# Recognition of a Tick ML Domain Protein by a Minibinder

The surface covered by this binder is a largely nonpolar patch of strands and loops on a putative ML domain protein from ticks (Ixodoidea). It offers aliphatic side chains, prolines and aromatic rings, along with several basic residues.

Target sequence: MTKKQCSKPRSCSAFVPRFVQPSSEMNLFHKMLTVLTSTLCQAQQRITFQHCGGSVIQSLIVTPCTSDPCVIPVGTQINITFEVESNQDSNRVLFDPRVTVLGVQLPIPGVKKDACRSGAVFCPVHKGKLFAGTISAYVYNFVPSLTVTTTWKMLGAQGIIACGATNVTVVRK

Starting 81-residue minibinder: MKKVSFEMEADEDGNIWRFKVTSPNGKYELIIEFKDKEASMKLYDENGNELSKEEAKKVLELLAKEHEDFFKFLLSILESQ

Structure prediction before any mutation:
Amino acid sequence: MTKKQCSKPRSCSAFVPRFVQPSSEMNLFHKMLTVLTSTLCQAQQRITFQHCGGSVIQSLIVTPCTSDPCVIPVGTQINITFEVESNQDSNRVLFDPRVTVLGVQLPIPGVKKDACRSGAVFCPVHKGKLFAGTISAYVYNFVPSLTVTTTWKMLGAQGIIACGATNVTVVRK
Amino acid sequence: MKKVSFEMEADEDGNIWRFKVTSPNGKYELIIEFKDKEASMKLYDENGNELSKEEAKKVLELLAKEHEDFFKFLLSILESQ
């Protein structure tokens, strides 16, 4: 089991159950608990991006990521955390993520589009109010090593809420 | 010049789980499916028969000569399977 410390100011996922248990079972349970209290630390990276519509994105942070632009191995589960000031009142927030591969624009598979239903965003959003959310995406193993542009568009009832584009490099193995 | 056509299917959560790519001549359909953390690509002829990996490679190589950029990408995916 990994003993882990973040070496930089980063978001860390920690799973730390706390308990006290009296008995001869204490030694085994202590060993299990010691293994379970190891902190998981995933590097996160604030990403520069190009605006492509809607409101100004205040921040865009990718986890795991250690460079700007990100270099992400295949088979990686990523989270994209954002902060945006809404330009509209909307009961709906939909993601429309796209990737441009060799001149062809495709929707990114495996992303739940309805941010309200998925819980990625707490809805409704309100004009002039800052809100945050997290998009989950998976980099499938069959993807070749390449650098692509990804476009992360967010739509409300009255049109584009925000849009940001960034490059990402995918690496095999 | 004919264009590559794309059709996509989404589940009830709006997650795109299937792409269908039709070759410019209409003779071939390429199906890419995503389920959980798995993805697969299969190629079919105009009669609906699934091509072997070697047949699919030959077809994608020919298509890449006419429509180079995108079919080279698809060929790279096929070879990774």
């Amino acid at each position: 089991m990994t003993k882990k410390q973040c070496s930089k100011p980063r978001s860390c996922s920690a799973f730390v159950p706390r308990f006290v248990q009296p008995s001869s079972e204490m030694n085994l349970f202590h060993k299990m608990l010691t293994v379970l209290t190891s902190t998981l630390c995933q590097a996160q990276q604030r990403i520069t991006f190009q605006h492509c519509g809607g409101s100004v994105i205040q921040s865009l942070i990718v986890t795991p990521c250690t460079s700007d632009p990100c270099v992400i191995p295949v088979g990686t589960q990523i989270n994209i955390t954002f902060e945006v000031e809404s330009n509209q009142d909307s009961n709906r927030v939909l993601f429309d993520p796209r990737v441009t591969v060799l001149g062809v624009q495709l929707p990114i598979p495996g992303v739940k589009k309805d941010a309200c239903r998925s819980g990625a965003v707490f809805c409704p959003v309100h004009k002039g109010k800052l809100f945050a959310g997290t998009i989950s995406a998976y980099v499938y193993n069959f993807v070749p090593s390449l650098t692509v542009t990804t476009t992360w568009k967010m739509l409300g009832a009255q049109g584009i809420i925000a849009c940001g584009a960034t490059n990402v490099t995918v690496v095999r193995k | 010049m004919k264009k590559v056509s794309f059709e996509m299917e989404a589940d009830e959560d709006g997650n795109i789980w299937r792409f269908k790519v039709t070759s410019p001549n209409g003779k071939y359909e390429l199906i890419i499916e995503f389920k959980d953390k798995e993805a697969s690509m299969k190629l079919y002829d105009e009669n609906g028969n699934e091509l072997s990996k070697e047949e699919a490679k030959k077809v994608l190589e020919l298509l890449a000569k006419e429509h180079e950029d995108f079919f080279k990408f698809l060929l790279s995916i096929l070879e990774s399977q």

At the outset, the binder's sheet covered target residues V104, L106, P107, P109, Y140 and F142. Its second helix lay against the target's V101, L102, F142, P144 and L146, and an acidic loop reached the target's R117. Each candidate was made from the best design so far, the incumbent, and compared with it. All structures and outcomes described here came from prediction, and no binding was measured.

## S76→G

Predicted affinity fell with S76→G. The serine, in the binder's second helix, had rested against target P144, whereas glycine kept no lasting contact. Losing that contact, and perhaps loosening the helix, may explain the cost. Serine stayed.

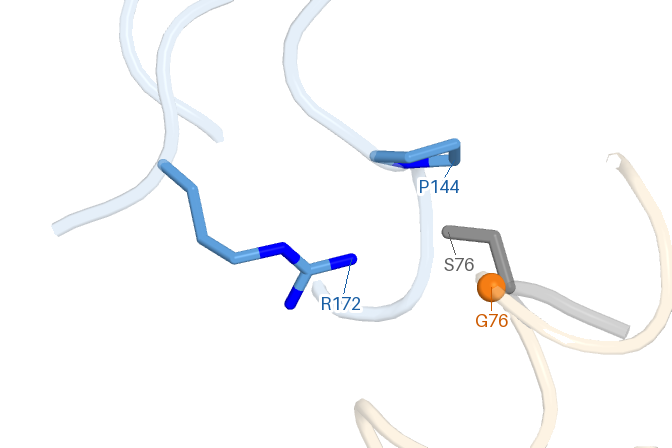
S76→G near target P144 and R172, with the old side chain in gray, the new residue in orange and the target's residues in blue. Here and below, any dashes link polar atoms that lie close in one sampled model; only those that persist from model to model count as bonds in the text.

## K35→Y

K35→Y left predicted affinity essentially unchanged and was not kept. Neither lysine nor tyrosine at this third-strand position steadily engaged the target, so the new ring apparently had nothing to cover.

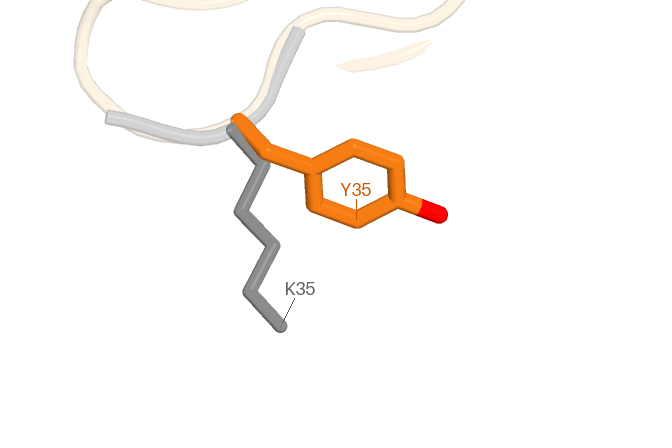
K35→Y, with no target residue near enough to be drawn.

## E12→Q/K37→E/F73→L

The candidate E12→Q/K37→E/F73→L was a far poorer predicted binder and was discarded. In the incumbent's loops, the E12 backbone had hydrogen-bonded to target R117 and K37 had leaned on target Y138, while helical F73 covered target V101, P144 and L146. The altered binder could not be placed reliably, so its contacts cannot show which substitution mattered.

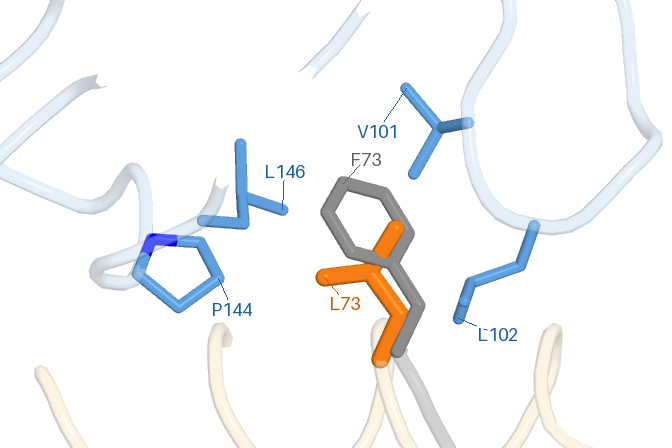
F73→L with target V101, L102, P144 and L146.

## M8→E

With M8→E, the binder was predicted to bind more weakly. Glutamate in the first strand preserved methionine's contact with target P107 and added a salt bridge to target R98, but the binder's D13 and N15 lost hydrogen bonds to the target backbone. The ion pair may not have repaid those losses or the cost of placing charge against proline. Methionine was retained.

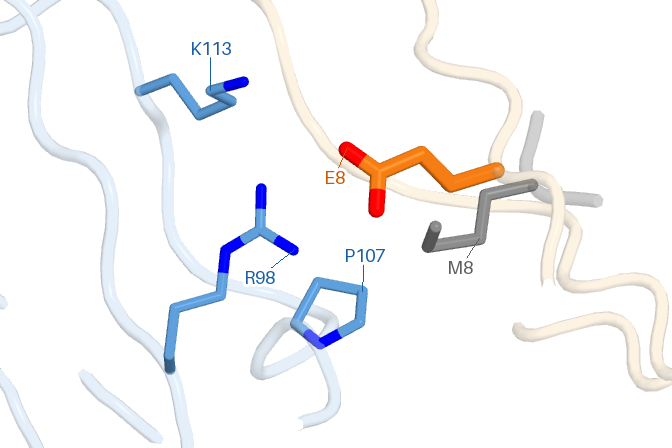
M8→E with target R98, P107 and K113.

## I32→L/A39→L/F73→W

Predicted affinity was lower for I32→L/A39→L/F73→W. In the binder's sheet, position 32 lost target F142, and position 39 kept that ring but lost target Y140. The helical tryptophan reached target L106 in place of L146, and the binder shifted. Added bulk may have spoiled the fit, though no substitution was tested alone. The starting design remained the incumbent.

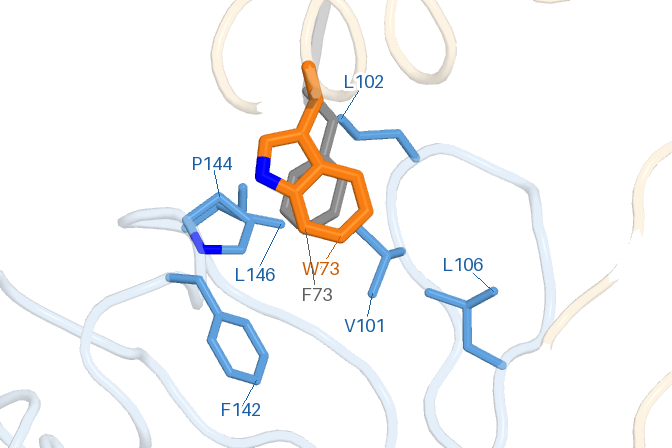
F73→W among target V101, L106, F142, P144 and L146.

## I16→D/D69→P/S80→N

Predicted affinity rose with I16→D/D69→P/S80→N, which became the incumbent. At the end of the second helix, asparagine kept serine's hydrogen bond to the target F142 backbone and also lay against target F142 and R172. Proline, like the aspartate before it, touched target L102, and is plausibly a better partner for leucine. In the second strand, position 16 gave up target P107 and G110.

The binder settled into a new position, where its W17 met target P109 and hydrogen-bonded to target Y140. The gain cannot be assigned to any one of the three substitutions.

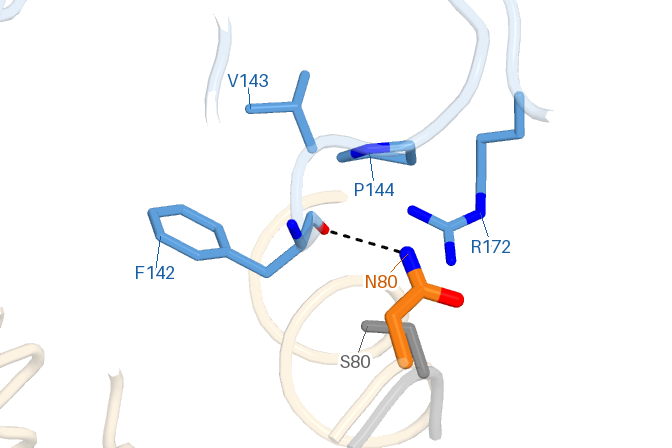
S80→N with target F142, V143, P144 and R172.

## I77→A

I77→A made no appreciable difference to predicted affinity. Isoleucine in the second helix had touched target F142, and alanine met target P144 instead. One nonpolar contact may have replaced another. The incumbent kept isoleucine.

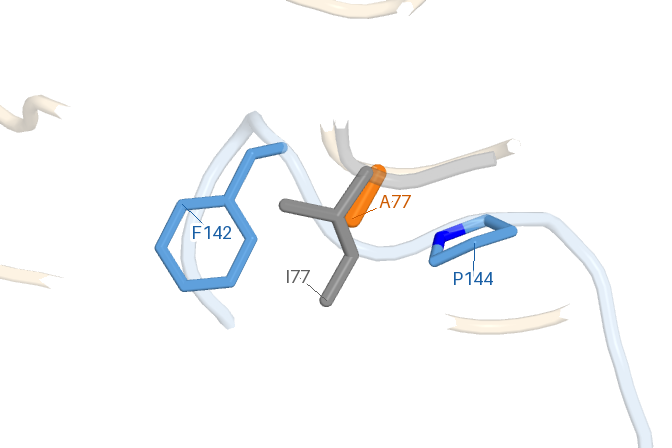
I77→A beside target F142 and P144.

## F6→V/W17→F/S76→G

Predicted affinity fell sharply with F6→V/W17→F/S76→G. Valine in the first strand held target L106 but not V104. Phenylalanine in the second strand met target P109 and G110 but lost tryptophan's contacts with target Y140 and F142, including a hydrogen bond that its ring cannot donate. Glycine only grazed target P144. Shrinking three interface residues together probably left a looser fit, and none of the changes was kept.

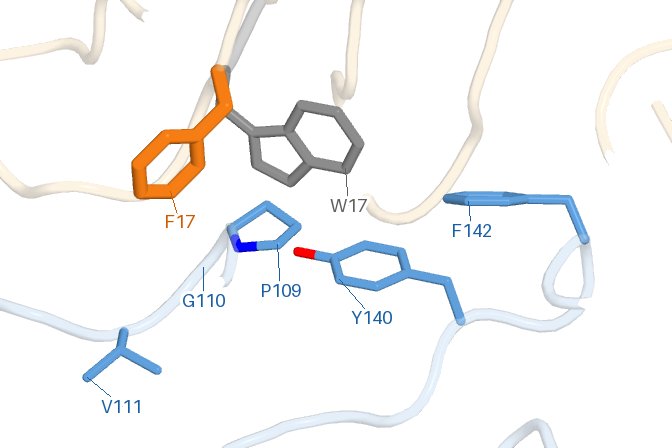
W17→F with target P109, G110, V111, Y140 and F142.

## D13→F/S76→G/N80→L

D13→F/S76→G/N80→L was predicted to bind much more weakly and was set aside. The loop aspartate had only brushed target K112, and phenylalanine lay against target R117 as the binder moved. Glycine again lost target P144. Leucine touched target P144 and R172, but its nonpolar side chain could not hydrogen-bond to the F142 backbone. The helical changes are plausible causes, although their shares were not separated.

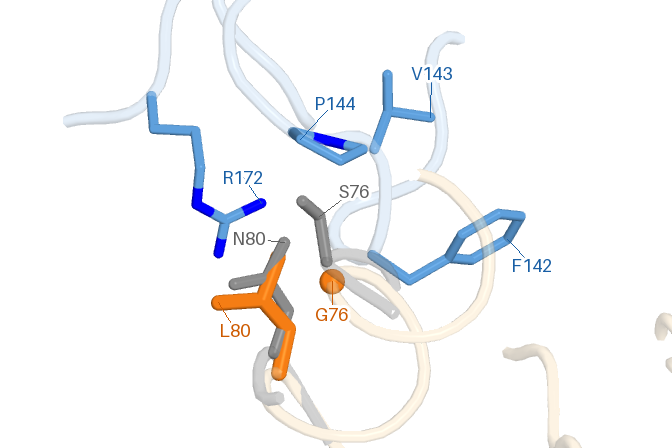
N80→L and S76→G with target F142, V143, P144 and R172.

## F6→V/W17→A/F19→W

Predicted affinity held about level with F6→V/W17→A/F19→W, and the incumbent stood. Valine traded target V104 for P107, while alanine kept only target P109. Tryptophan at second-strand position 19 retained target L106 and P107, extended to P109 and hydrogen-bonded to the P107 backbone. The larger ring may have compensated for its two smaller neighbors.

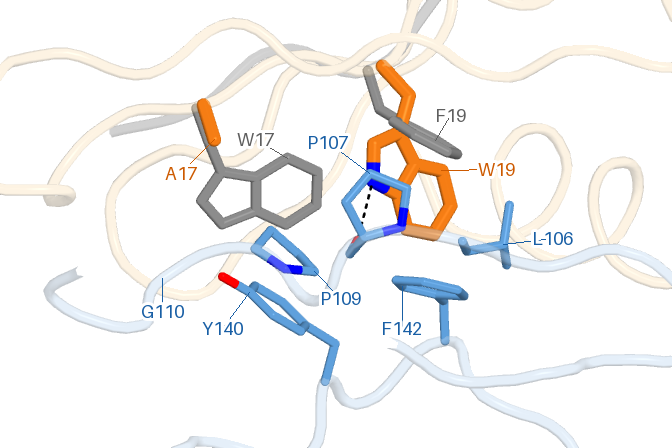
F19→W and W17→A with target L106, P107, P109, Y140 and F142.

## F6→V

On its own, F6→V was expected to reduce affinity greatly, and it was not adopted. Phenylalanine had spanned target V104 and L106, but valine reached only L106. The binder's M8 also lost target P109, and its W17 moved from target Y140 toward I108 and G110. This result supports the idea that the accompanying substitutions had offset valine in the previous candidate.

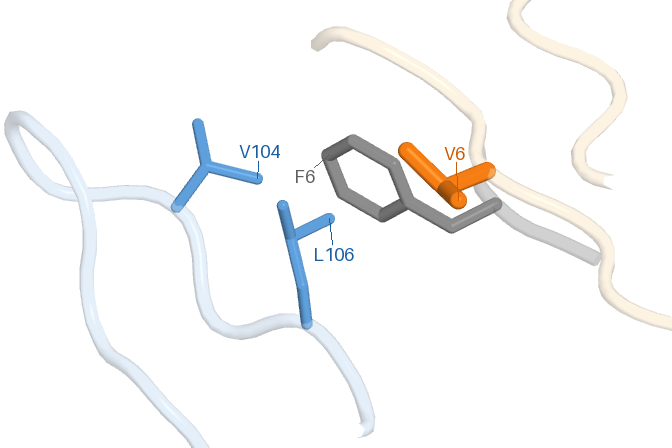
F6→V beside target V104 and L106.

## E38→D

E38→D gave a better predicted binder and was carried forward. Glutamate in the fourth strand had no persistent partner, and the shorter aspartate only skimmed target Y140. Elsewhere, binder D13 gained a salt bridge to target R117, binder F19 reached target P109, and binder W17 exchanged target Y140 for G110. The benefit may have been indirect, since the aspartate's own contacts do not explain it.

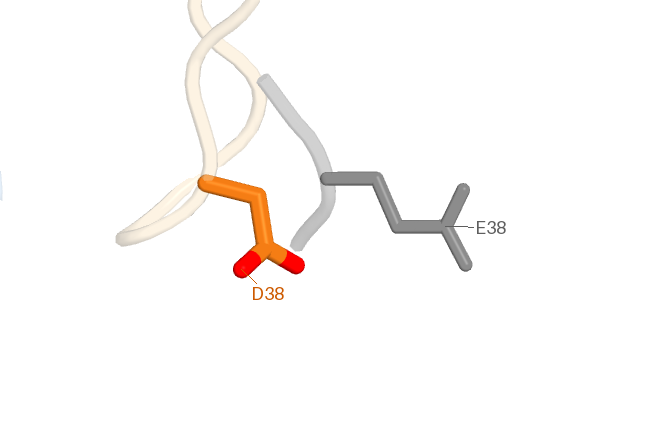
E38→D, with no target residue close enough to appear.

## N80→D

Predicted affinity was far lower with N80→D, so asparagine stayed. Aspartate formed a salt bridge with target R172 but lost the hydrogen bond to the target F142 backbone, and the binder's I32, A39 and F70 each lost a nonpolar contact. An amide can donate a hydrogen bond to a backbone carbonyl while a carboxylate cannot, which may account for part of the difference.

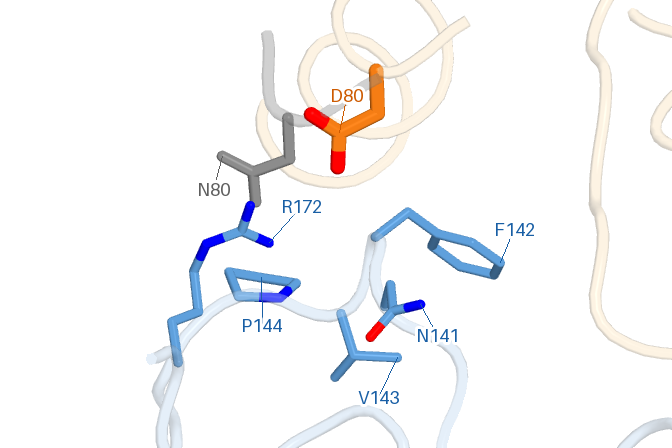
N80→D with target N141, F142, P144 and R172.

## F34→R/K37→Q/N80→S

F34→R/K37→Q/N80→S produced a much poorer predicted binder and was dropped. Phenylalanine in the third strand had covered target P109, Y140 and F142, whereas arginine scarcely reached Y140. Serine made only glancing contact with target F142 and R172. Glutamine gained hydrogen bonds to target Y138 and N141, but these apparently could not make up for the losses.

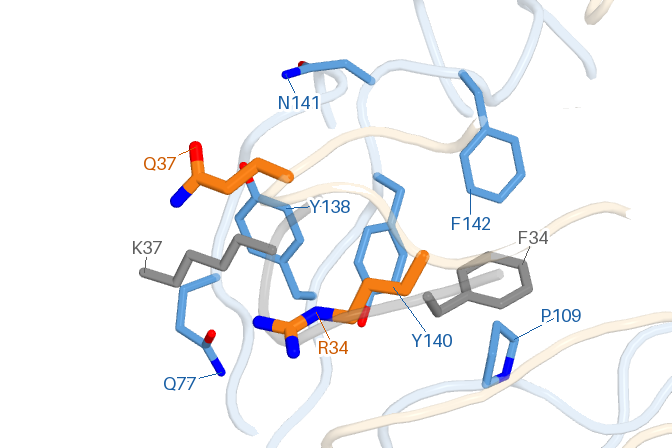
K37→Q and F34→R with target P109, Y138, Y140, N141 and F142.

## F34→N/D36→N/K37→Q

The candidate F34→N/D36→N/K37→Q was predicted to bind more weakly, leaving the incumbent in place. Position 34 kept target Y140 but lost P109 and F142. In the adjoining loop, position 36 lost its backbone hydrogen bond to target Y140, while glutamine still touched target Y138. Both polar replacements of binder F34 thus accompanied a decline, suggesting that the ring matters, although both came with K37→Q and another change.

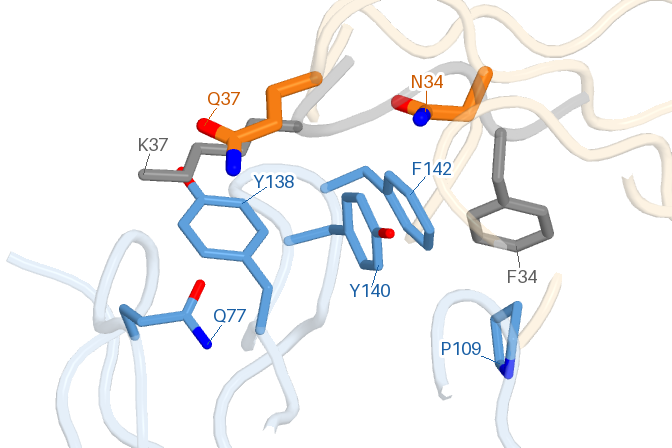
F34→N and K37→Q with target P109, Y138, Y140 and F142.

## F6→I

With F6→I, the design was predicted to bind more tightly and became the incumbent. Isoleucine touched target L106 without reaching V104, and binder F19 also gained L106. Valine had given up target V104 too, so that loss cannot explain their opposite outcomes. Isoleucine's extra carbon may fill the space better, though it was tested with E38→D present and valine was not.

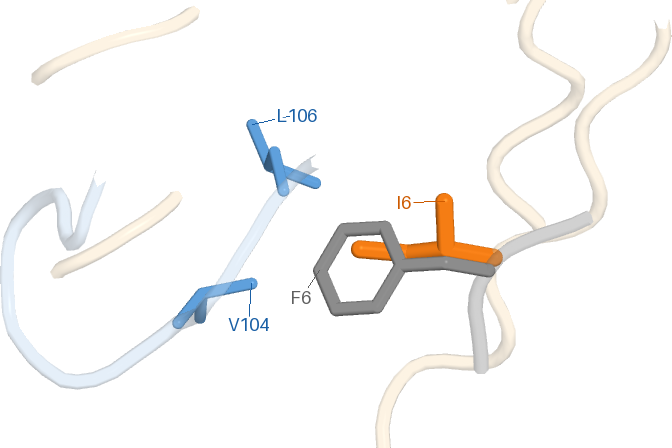
F6→I beside target V104 and L106.

## The resulting design and the target's preferences

The best design carried F6→I/I16→D/E38→D/D69→P/S80→N. It was predicted to bind far more tightly than the starting design, with a confidently modelled interface.

Final sequence: MKKVSIEMEADEDGNDWRFKVTSPNGKYELIIEFKDKDASMKLYDENGNELSKEEAKKVLELLAKEHEPFFKFLLSILENQ

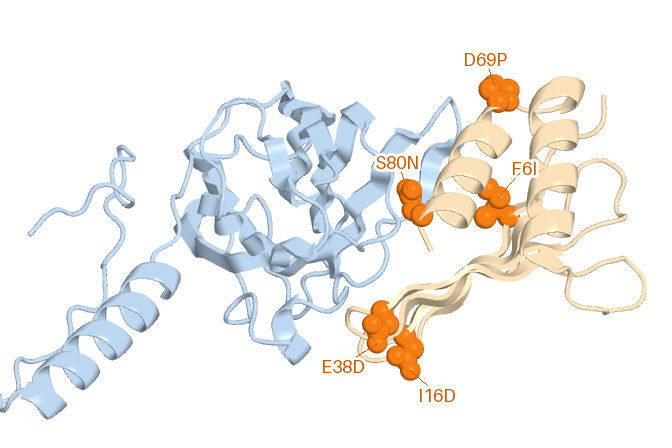
The final complex, with the target in pale blue, the binder in pale orange and the side chains that differ from the start as orange spheres.

The predictions favor a broad nonpolar face with polar anchors around it. Binder I6, M8, W17 and F19 covered the target's stretch from L106 to G110. Binder I32, F34 and a small A39 met the target's aromatic loop around Y140 and F142, and binder F73 lay against target V101, P144 and L146. Among the polar positions, the favored design had acidic residues at 12 and 13 facing target R117, aspartate at 38, serine at 76 against target P144, and asparagine at 80 bonded to the target F142 backbone.

The predictions argue against glycine at binder position 76, uncompensated valine at 6 and, less certainly, polar residues at 34. They also discourage acids at 8 and 80, where each new salt bridge came with lost hydrogen bonds to the target backbone and lower predicted affinity.